Reading an antibody interface with a DUF2489 protein

The target is a DUF2489 domain-containing protein from Gammaproteobacteria, possibly just one domain of it. The site is mostly helical, mixing polar and charged side chains with tryptophans and leucines. Every structure and every verdict on binding here is a computed prediction, with no measurement behind it.

Target sequence: MEKMSHAEYIEQLQHEAGRVAVATVAGNLDILEACWVLGPLLAQAELAPGDPDAHAIGQVCSELDGLPVGEARALWSSQALERLAPELESLKRWALQLAMPAIQSVAARFGV

Starting antibody Fv: VH: EVQLVQSGAEVKKPGASVKVSCKASGYSSSLYNLYWVRQAPGQGLEWIGEINQEYNSINFNEKFKSRATLTVDTSTSTAYLELSSLRSEDTAVYYCARLSYIGYWGQGTLVTVSS VL: DIQMTQSPSSLSASVGDRVTITCKASQNRIGFLAWFQQKPGKAPKGLIYSADDLQSGVPSRFSGSGSGTDFTLTISSLQPEDFATYYCQQNGPIHLTFGQGTKVEIK

In silico complex, binder last:
């Protein structure tokens, strides 16, 4: 493995965020899962203070804490997931309104 | 369900500062997307600012930016609003709230600024 | 900034009436629209989130609708406990703004 500078590391974080955003816009990744991955990437990517894309995606991430997203989903029974399904669908509708424009912007800024 | 409990009423003189606390319970995580809003007597709701410390986000209404400070103590699940250089026009009920999704409001903290 | 304009600023209605309050955004970029109820001396209480989703514990006579710049809160059959001031709220990518409020008085 090649060693990398700090600047190269930040660039990789931004590139990975772009890759996740592109996949989400293409319909290949659920928006809640996308925000769960993107939030931490953007928080570490040294974007300008008050970056509106990081802000919108971070708002979604904050409402997902304690819910079955990412690796934590495997800890939940199928019954518990079924009971949560209406709430998760409500969150998805909200996340599409709040964060999809930000995800599209991240794809344009850092994709490809 | 999130519960937000605020510190008690304050009486201040012009030129002083006030620090209002807001303690959260109900989630395993601490205070995310916390908003500060005030309401002067007989008036509407006015946004002061927002803090989301975990995702490196802090935003202000420009009207308050020079006088307001927002902080979070994650170890105690407590957020703070500090407002400096108080004037009589700052007399209001100050609220902390979560407003990004489902709205939850603290009970409010009356701050009275009088000479 | 996105400005939110409510109509009417106040109204008076009888128990059982259908009440409609509108909220208009200055721009078609709002990411979230909520409605709150506030009674005198009390903190605001959430009614509607995401324009049309009822918060838990809110009576079904309350409903929200609209998209883009034009939003509506409806009370299908006004009750005496519905005397209050109602606010709309938007939460865009950075800034949060409230409507100026609509005071509902019961005859």

Numbering runs sequentially along each chain. Each variant is built on and compared with the reference, the best design so far, which is initially the starting Fv.

1. Problem: Light-chain Gly31 grazes target Gln97 and Leu98, and light-chain framework Tyr49 grazes target Ser90. What do Gly31→Asn and Tyr49→Lys do together? Solution: Predicted binding is about the same, so the reference stays. Asn31 only brushes Gln97, and Lys49 finds no steady partner. Hydrogen bonds gained and lost elsewhere may cancel out.

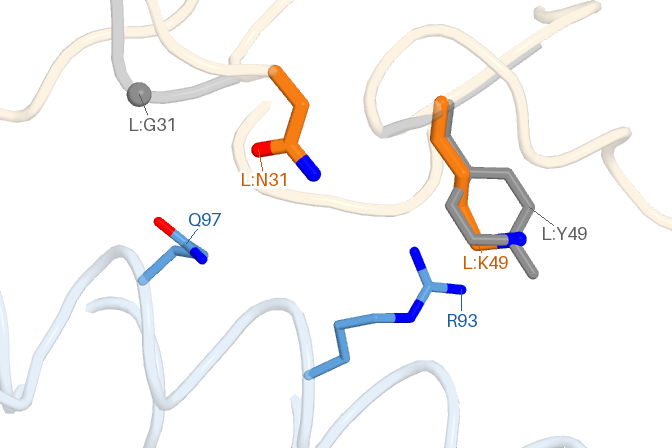
Light-chain Gly31→Asn and Tyr49→Lys with target Arg93 and Gln97, the old binder overlaid on the new pose (old side chains gray, new orange, target blue). The close-ups each come from a single predicted structure, whose polar contacts are dashed; a bond that most other predictions lack is treated as absent in the text.

2. Problem: Heavy-chain Ser29, in CDR-H1, hydrogen-bonds to target Asp65. How does Ser29→Asp fare? Solution: Expected affinity hardly moves, and the edit is dropped. Asp29 makes no steady target contact, suggesting that the serine's bond is dispensable.

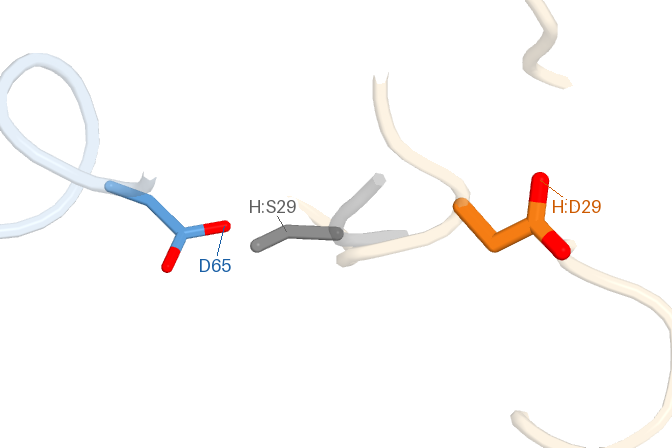
Heavy-chain Ser29→Asp with target Asp65.

3. Problem: Heavy-chain Arg98, in CDR-H3, forms a salt bridge with target Glu63. What follows from Arg98→His? Solution: Predicted binding is far weaker, and the reference stands. The variant yields no reliable pose, so its contacts cannot be read. Histidine, shorter and mostly uncharged, probably cannot replace the bridge.

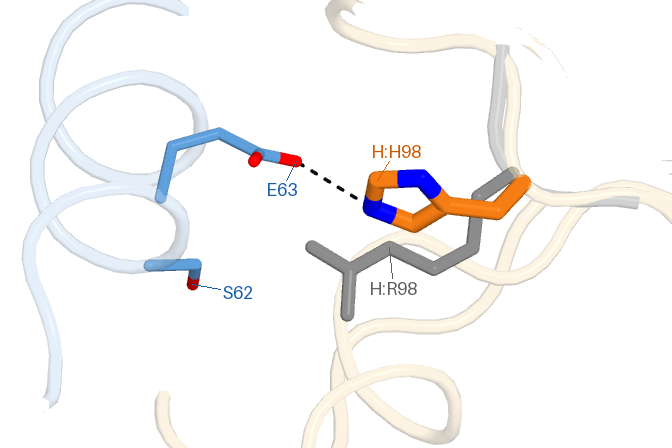
Heavy-chain Arg98→His with target Ser62 and Glu63.

4. Problem: Heavy-chain Leu31, in CDR-H1, has no lasting target contact. What does Leu31→Arg do? Solution: The edit is expected to enhance affinity, and this variant becomes the reference. Arg31 lies against target Trp36 and Asp65 and forms a salt bridge with the latter. Although contacts also shift elsewhere, a long, positive side chain reaching this carboxylate is the likely benefit.

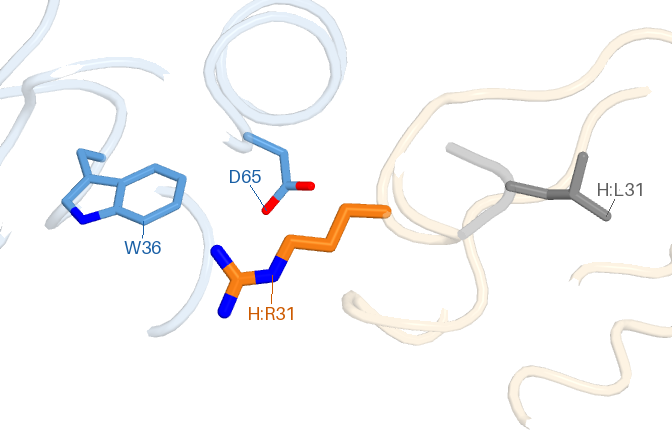
Heavy-chain Leu31→Arg with target Trp36 and Asp65, the old binder overlaid on the new pose.

5. Problem: Heavy-chain Ser29 bonds to target Asp65, while heavy-chain Asn33 now only skims target His55, Gly58, Gln59 and Ser62. How do Ser29→Thr and Asn33→Tyr perform together? Solution: Predicted binding is much stronger, and both edits enter the reference. Thr29 has no steady contact, whereas Tyr33 rests against the residues asparagine skimmed, and neighboring heavy-chain Tyr32 gains packing on target Ser62 and Glu63. A broad ring covering this helix face is a plausible explanation, but neither edit is tested alone.

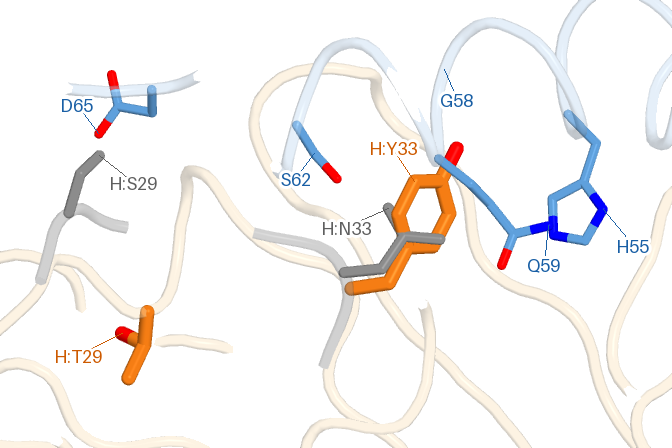
Heavy-chain Asn33→Tyr and Ser29→Thr with target His55, Gly58, Gln59, Ser62 and Asp65.

6. Problem: Heavy-chain Ser57, in CDR-H2, has no steady target partner. Heavy-chain Tyr101, in CDR-H3, lies against target Glu63, Leu91 and Trp94 and hydrogen-bonds to target Ser90. What comes of Ser57→Gln with Tyr101→Phe? Solution: The pair is expected to reduce affinity and is not kept. Gln57 brushes target Ala54 and His55. Phe101 retains the packing but lacks the hydroxyl that bonds to Ser90, a possible cause, though this variant cannot separate the edits.

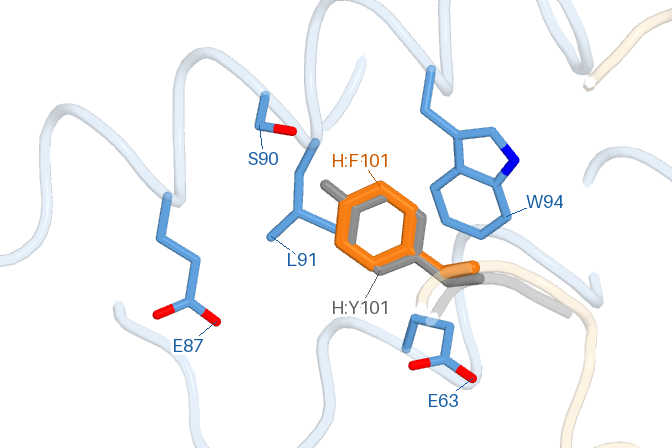
Heavy-chain Tyr101→Phe with target Glu63, Glu87, Ser90, Leu91 and Trp94.

7. Problem: What does heavy-chain Ser57→Gln do alone, replacing a serine with no steady target contact? Solution: Predicted binding is essentially unchanged, and the reference keeps serine. Gln57 settles against target His55 without evident benefit. This points to Tyr101→Phe as the likelier liability in variant 6.

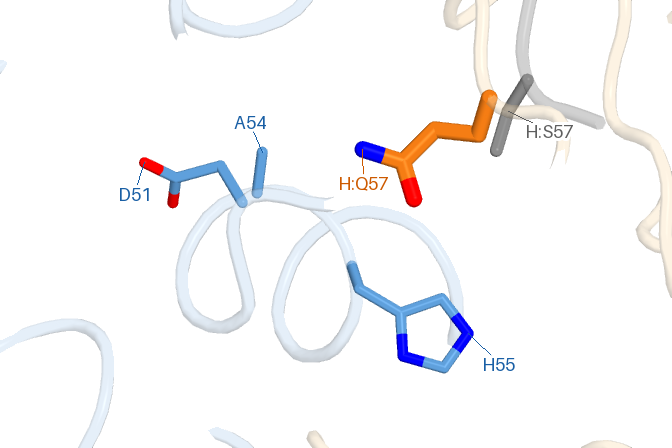
Heavy-chain Ser57→Gln with target Asp51, Ala54 and His55.

8. Problem: Heavy-chain Tyr101 makes its usual packing and bond to target Ser90, and light-chain Gly31 grazes target Trp94, Gln97 and Leu98. How does heavy-chain Tyr101→Phe fare with light-chain Gly31→Asn? Solution: Predicted binding is weaker, so neither edit is adopted. Asn31 leans on Leu98, but Phe101 again packs without bonding to Ser90. As in variant 6, the light-chain Gly92 backbone also loses its bond to target Gln59. The shared phenylalanine is the natural suspect.

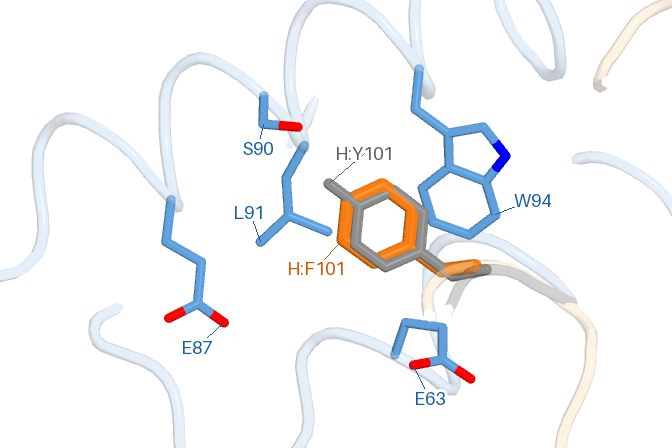
Heavy-chain Tyr101→Phe with target Glu63, Glu87, Ser90, Leu91 and Trp94.

9. Problem: Neither heavy-chain Glu54, in CDR-H2, nor heavy-chain Ile102, in CDR-H3, steadily touches the target. What do Glu54→Tyr and Ile102→Ser bring? Solution: Together they are expected to reduce affinity, and the reference stays. The new residues make no steady target contact either, so the contacts leave this unexplained. An effect on loop shape is possible.

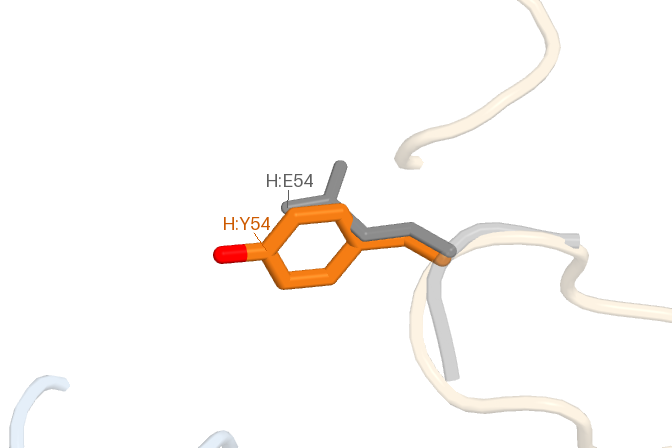
Heavy-chain Glu54→Tyr, with no target residue close enough to be drawn.

10. Problem: Heavy-chain Ser100, in CDR-H3, hydrogen-bonds to target Gln59 and nestles against it and target Glu63. What is the effect of Ser100→Gly? Solution: Predicted binding is much weaker, and serine stays. Gly100 offers only a backbone hydrogen bond to target Trp94. Losing the side chain's bond and fit probably matters, and glycine may also loosen the loop.

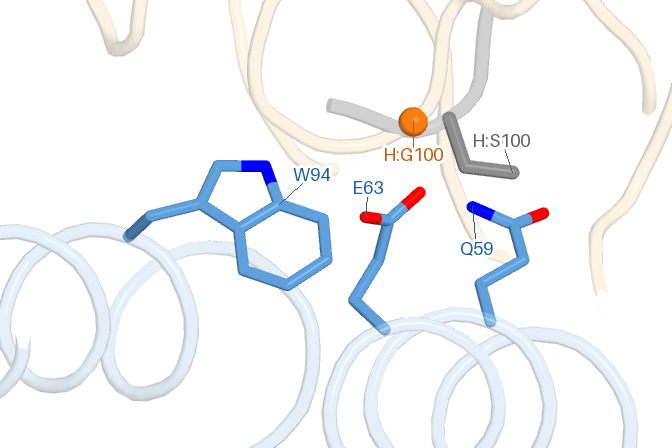
Heavy-chain Ser100→Gly with target Gln59, Glu63 and Trp94.

11. Problem: Light-chain His95, in CDR-L3, has no steady target contact, while heavy-chain Ser100 meets target Gln59 and Glu63. What happens when light-chain His95→Ser accompanies heavy-chain Ser100→Gly? Solution: The combination is expected to reduce affinity sharply and is discarded. Ser95 finds no partner, Gly100 again bonds only to target Trp94, and light-chain Gly92 loses its bond to Gln59. Given variant 10, the glycine edit seems sufficient to explain the decline.

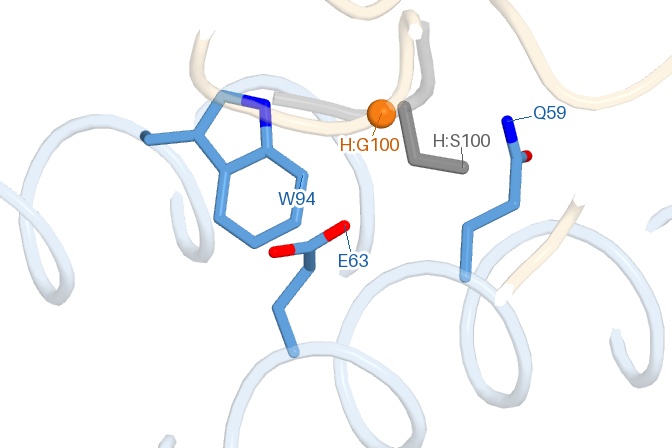
Heavy-chain Ser100→Gly with target Gln59, Glu63 and Trp94.

12. Problem: Heavy-chain Arg31 lies against target Trp36 and forms a salt bridge with target Asp65. How does Arg31→Lys compare? Solution: Predicted binding is similar, and the reference retains arginine. Lys31 preserves the bridge without the packing, which suggests that charge is the main contribution here.

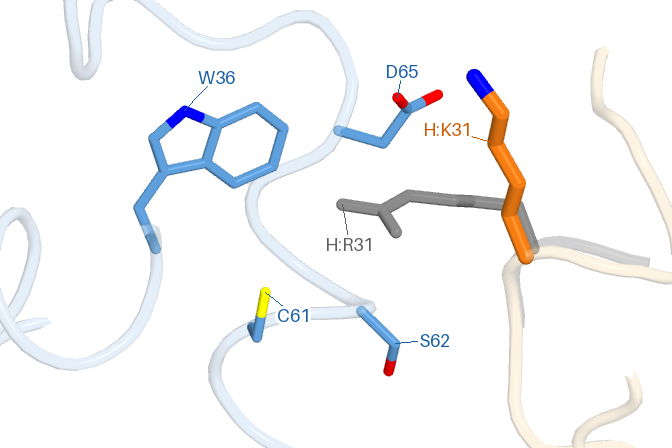
Heavy-chain Arg31→Lys with target Trp36, Cys61, Ser62 and Asp65.

13. Problem: Heavy-chain Ser100 bonds to target Gln59 beside target Glu63. What does Ser100→Asp do? Solution: A large drop in affinity is expected, so the reference holds. Asp100 still bonds to Gln59 and adds packing and a backbone bond to target Trp94, but places a negative charge near Glu63. Repulsion probably outweighs those contacts, and light-chain Gly92 also loses its bond to Gln59.

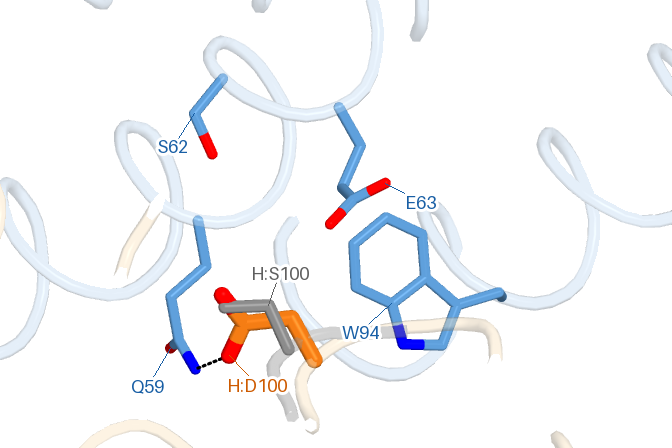
Heavy-chain Ser100→Asp with target Gln59, Ser62, Glu63 and Trp94.

14. Problem: With heavy-chain Ser100 still against target Gln59 and Glu63, what follows from Ser100→Pro? Solution: Predicted binding is far weaker, and the edit is set aside. Pro100 rests on target Trp94 without bonding to Gln59. Light-chain Asp53 and Gly92 lose their bonds to target Ser90 and Gln59, respectively. Taken together, the replacements suggest that this spot suits a small, neutral hydrogen-bonding side chain.

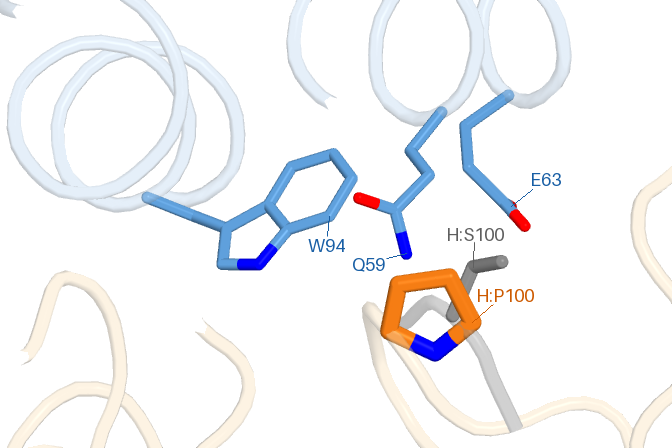
Heavy-chain Ser100→Pro with target Gln59, Glu63 and Trp94.

15. Problem: Heavy-chain Tyr55, in CDR-H2, lies against target Ala43, Gly58 and Cys61. How does Tyr55→Asn fare? Solution: Predicted binding is stronger, making this variant the reference. Asn55 only grazes target Gly39, Ala43 and Gly58, and heavy-chain Ser100 loses its packing on target Glu63. These contacts do not account for the gain, though a smaller residue might relieve crowding.

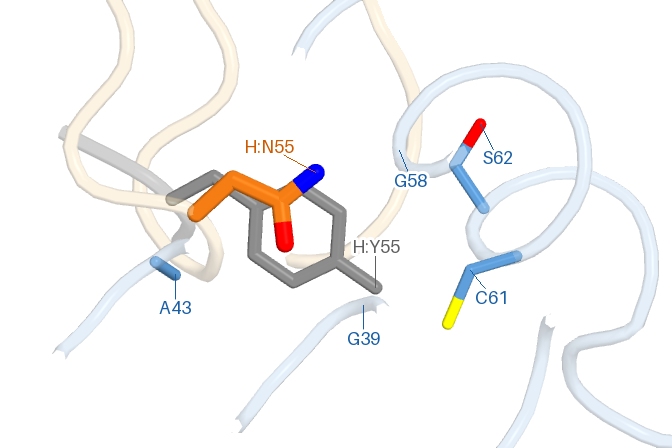
Heavy-chain Tyr55→Asn with target Gly39, Ala43, Gly58, Cys61 and Ser62.

16. Problem: Heavy-chain Ser57 still lacks a steady partner, and heavy-chain Tyr101 keeps its packing and bond to target Ser90. What do Ser57→Gln and Tyr101→Phe do on this reference? Solution: They are expected to reduce affinity greatly and are left out. Gln57 makes no steady contact, and Phe101 packs without the Ser90 bond. The missing hydroxyl is again the likely cause, although Tyr101→Phe is never tested alone.

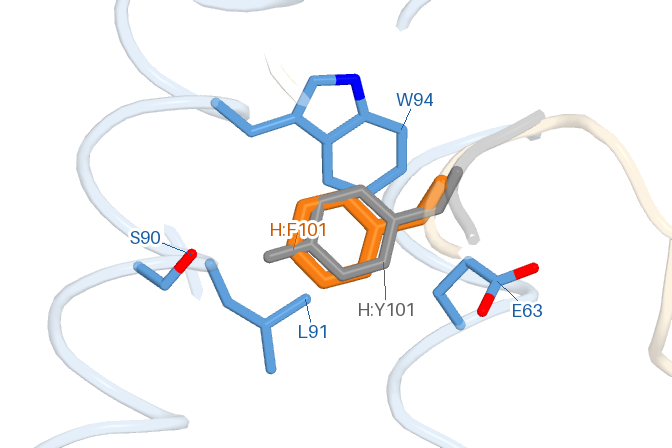
Heavy-chain Tyr101→Phe with target Glu63, Ser90, Leu91 and Trp94.

The best design is variant 15, carrying heavy-chain Ser29→Thr, Leu31→Arg, Asn33→Tyr and Tyr55→Asn. Its interface is confidently modelled, and its predicted binding is far stronger than the starting design's.

Final antibody Fv: VH: EVQLVQSGAEVKKPGASVKVSCKASGYSTSRYYLYWVRQAPGQGLEWIGEINQENNSINFNEKFKSRATLTVDTSTSTAYLELSSLRSEDTAVYYCARLSYIGYWGQGTLVTVSS VL: DIQMTQSPSSLSASVGDRVTITCKASQNRIGFLAWFQQKPGKAPKGLIYSADDLQSGVPSRFSGSGSGTDFTLTISSLQPEDFATYYCQQNGPIHLTFGQGTKVEIK

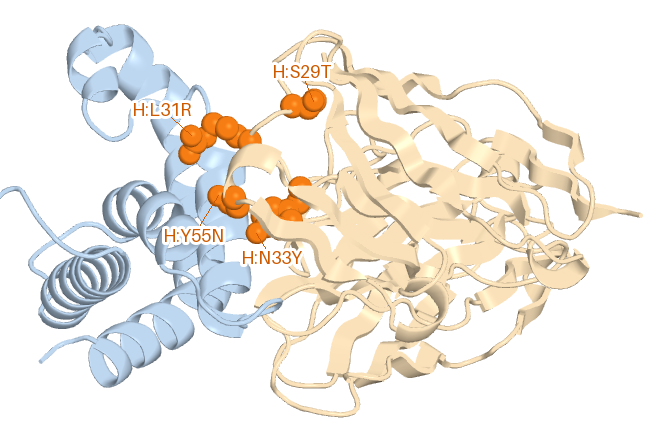
The final complex, with the target pale blue, the binder pale orange and side chains that differ from the start as orange spheres.

What does this target want? The predictions favor positive charges facing its acidic residues: arginine or lysine at heavy-chain 31 for Asp65, and arginine at heavy-chain 98 for Glu63. They favor serine at heavy-chain 100, bonding to target Gln59, and probably tyrosine both at heavy-chain 33, covering the helix from His55 to Ser62, and at heavy-chain 101, packing on target Leu91 and Trp94 while bonding to Ser90. At heavy-chain 55, asparagine is preferred to tyrosine.

Other modelled contacts go untested by edits. Heavy-chain Tyr35 and Glu50 and light-chain Asn91, Gly92 and Pro93 hydrogen-bond to target Gln59 or His55. Light-chain Phe32 rests on target Trp94, and light-chain Asp53 pairs with target Ser90 and Arg93.

The predictions argue against histidine at heavy-chain 98, against glycine, proline or aspartate at heavy-chain 100, and probably against phenylalanine at heavy-chain 101. They also disfavor combining heavy-chain Glu54→Tyr with Ile102→Ser, even though neither position steadily touches the target.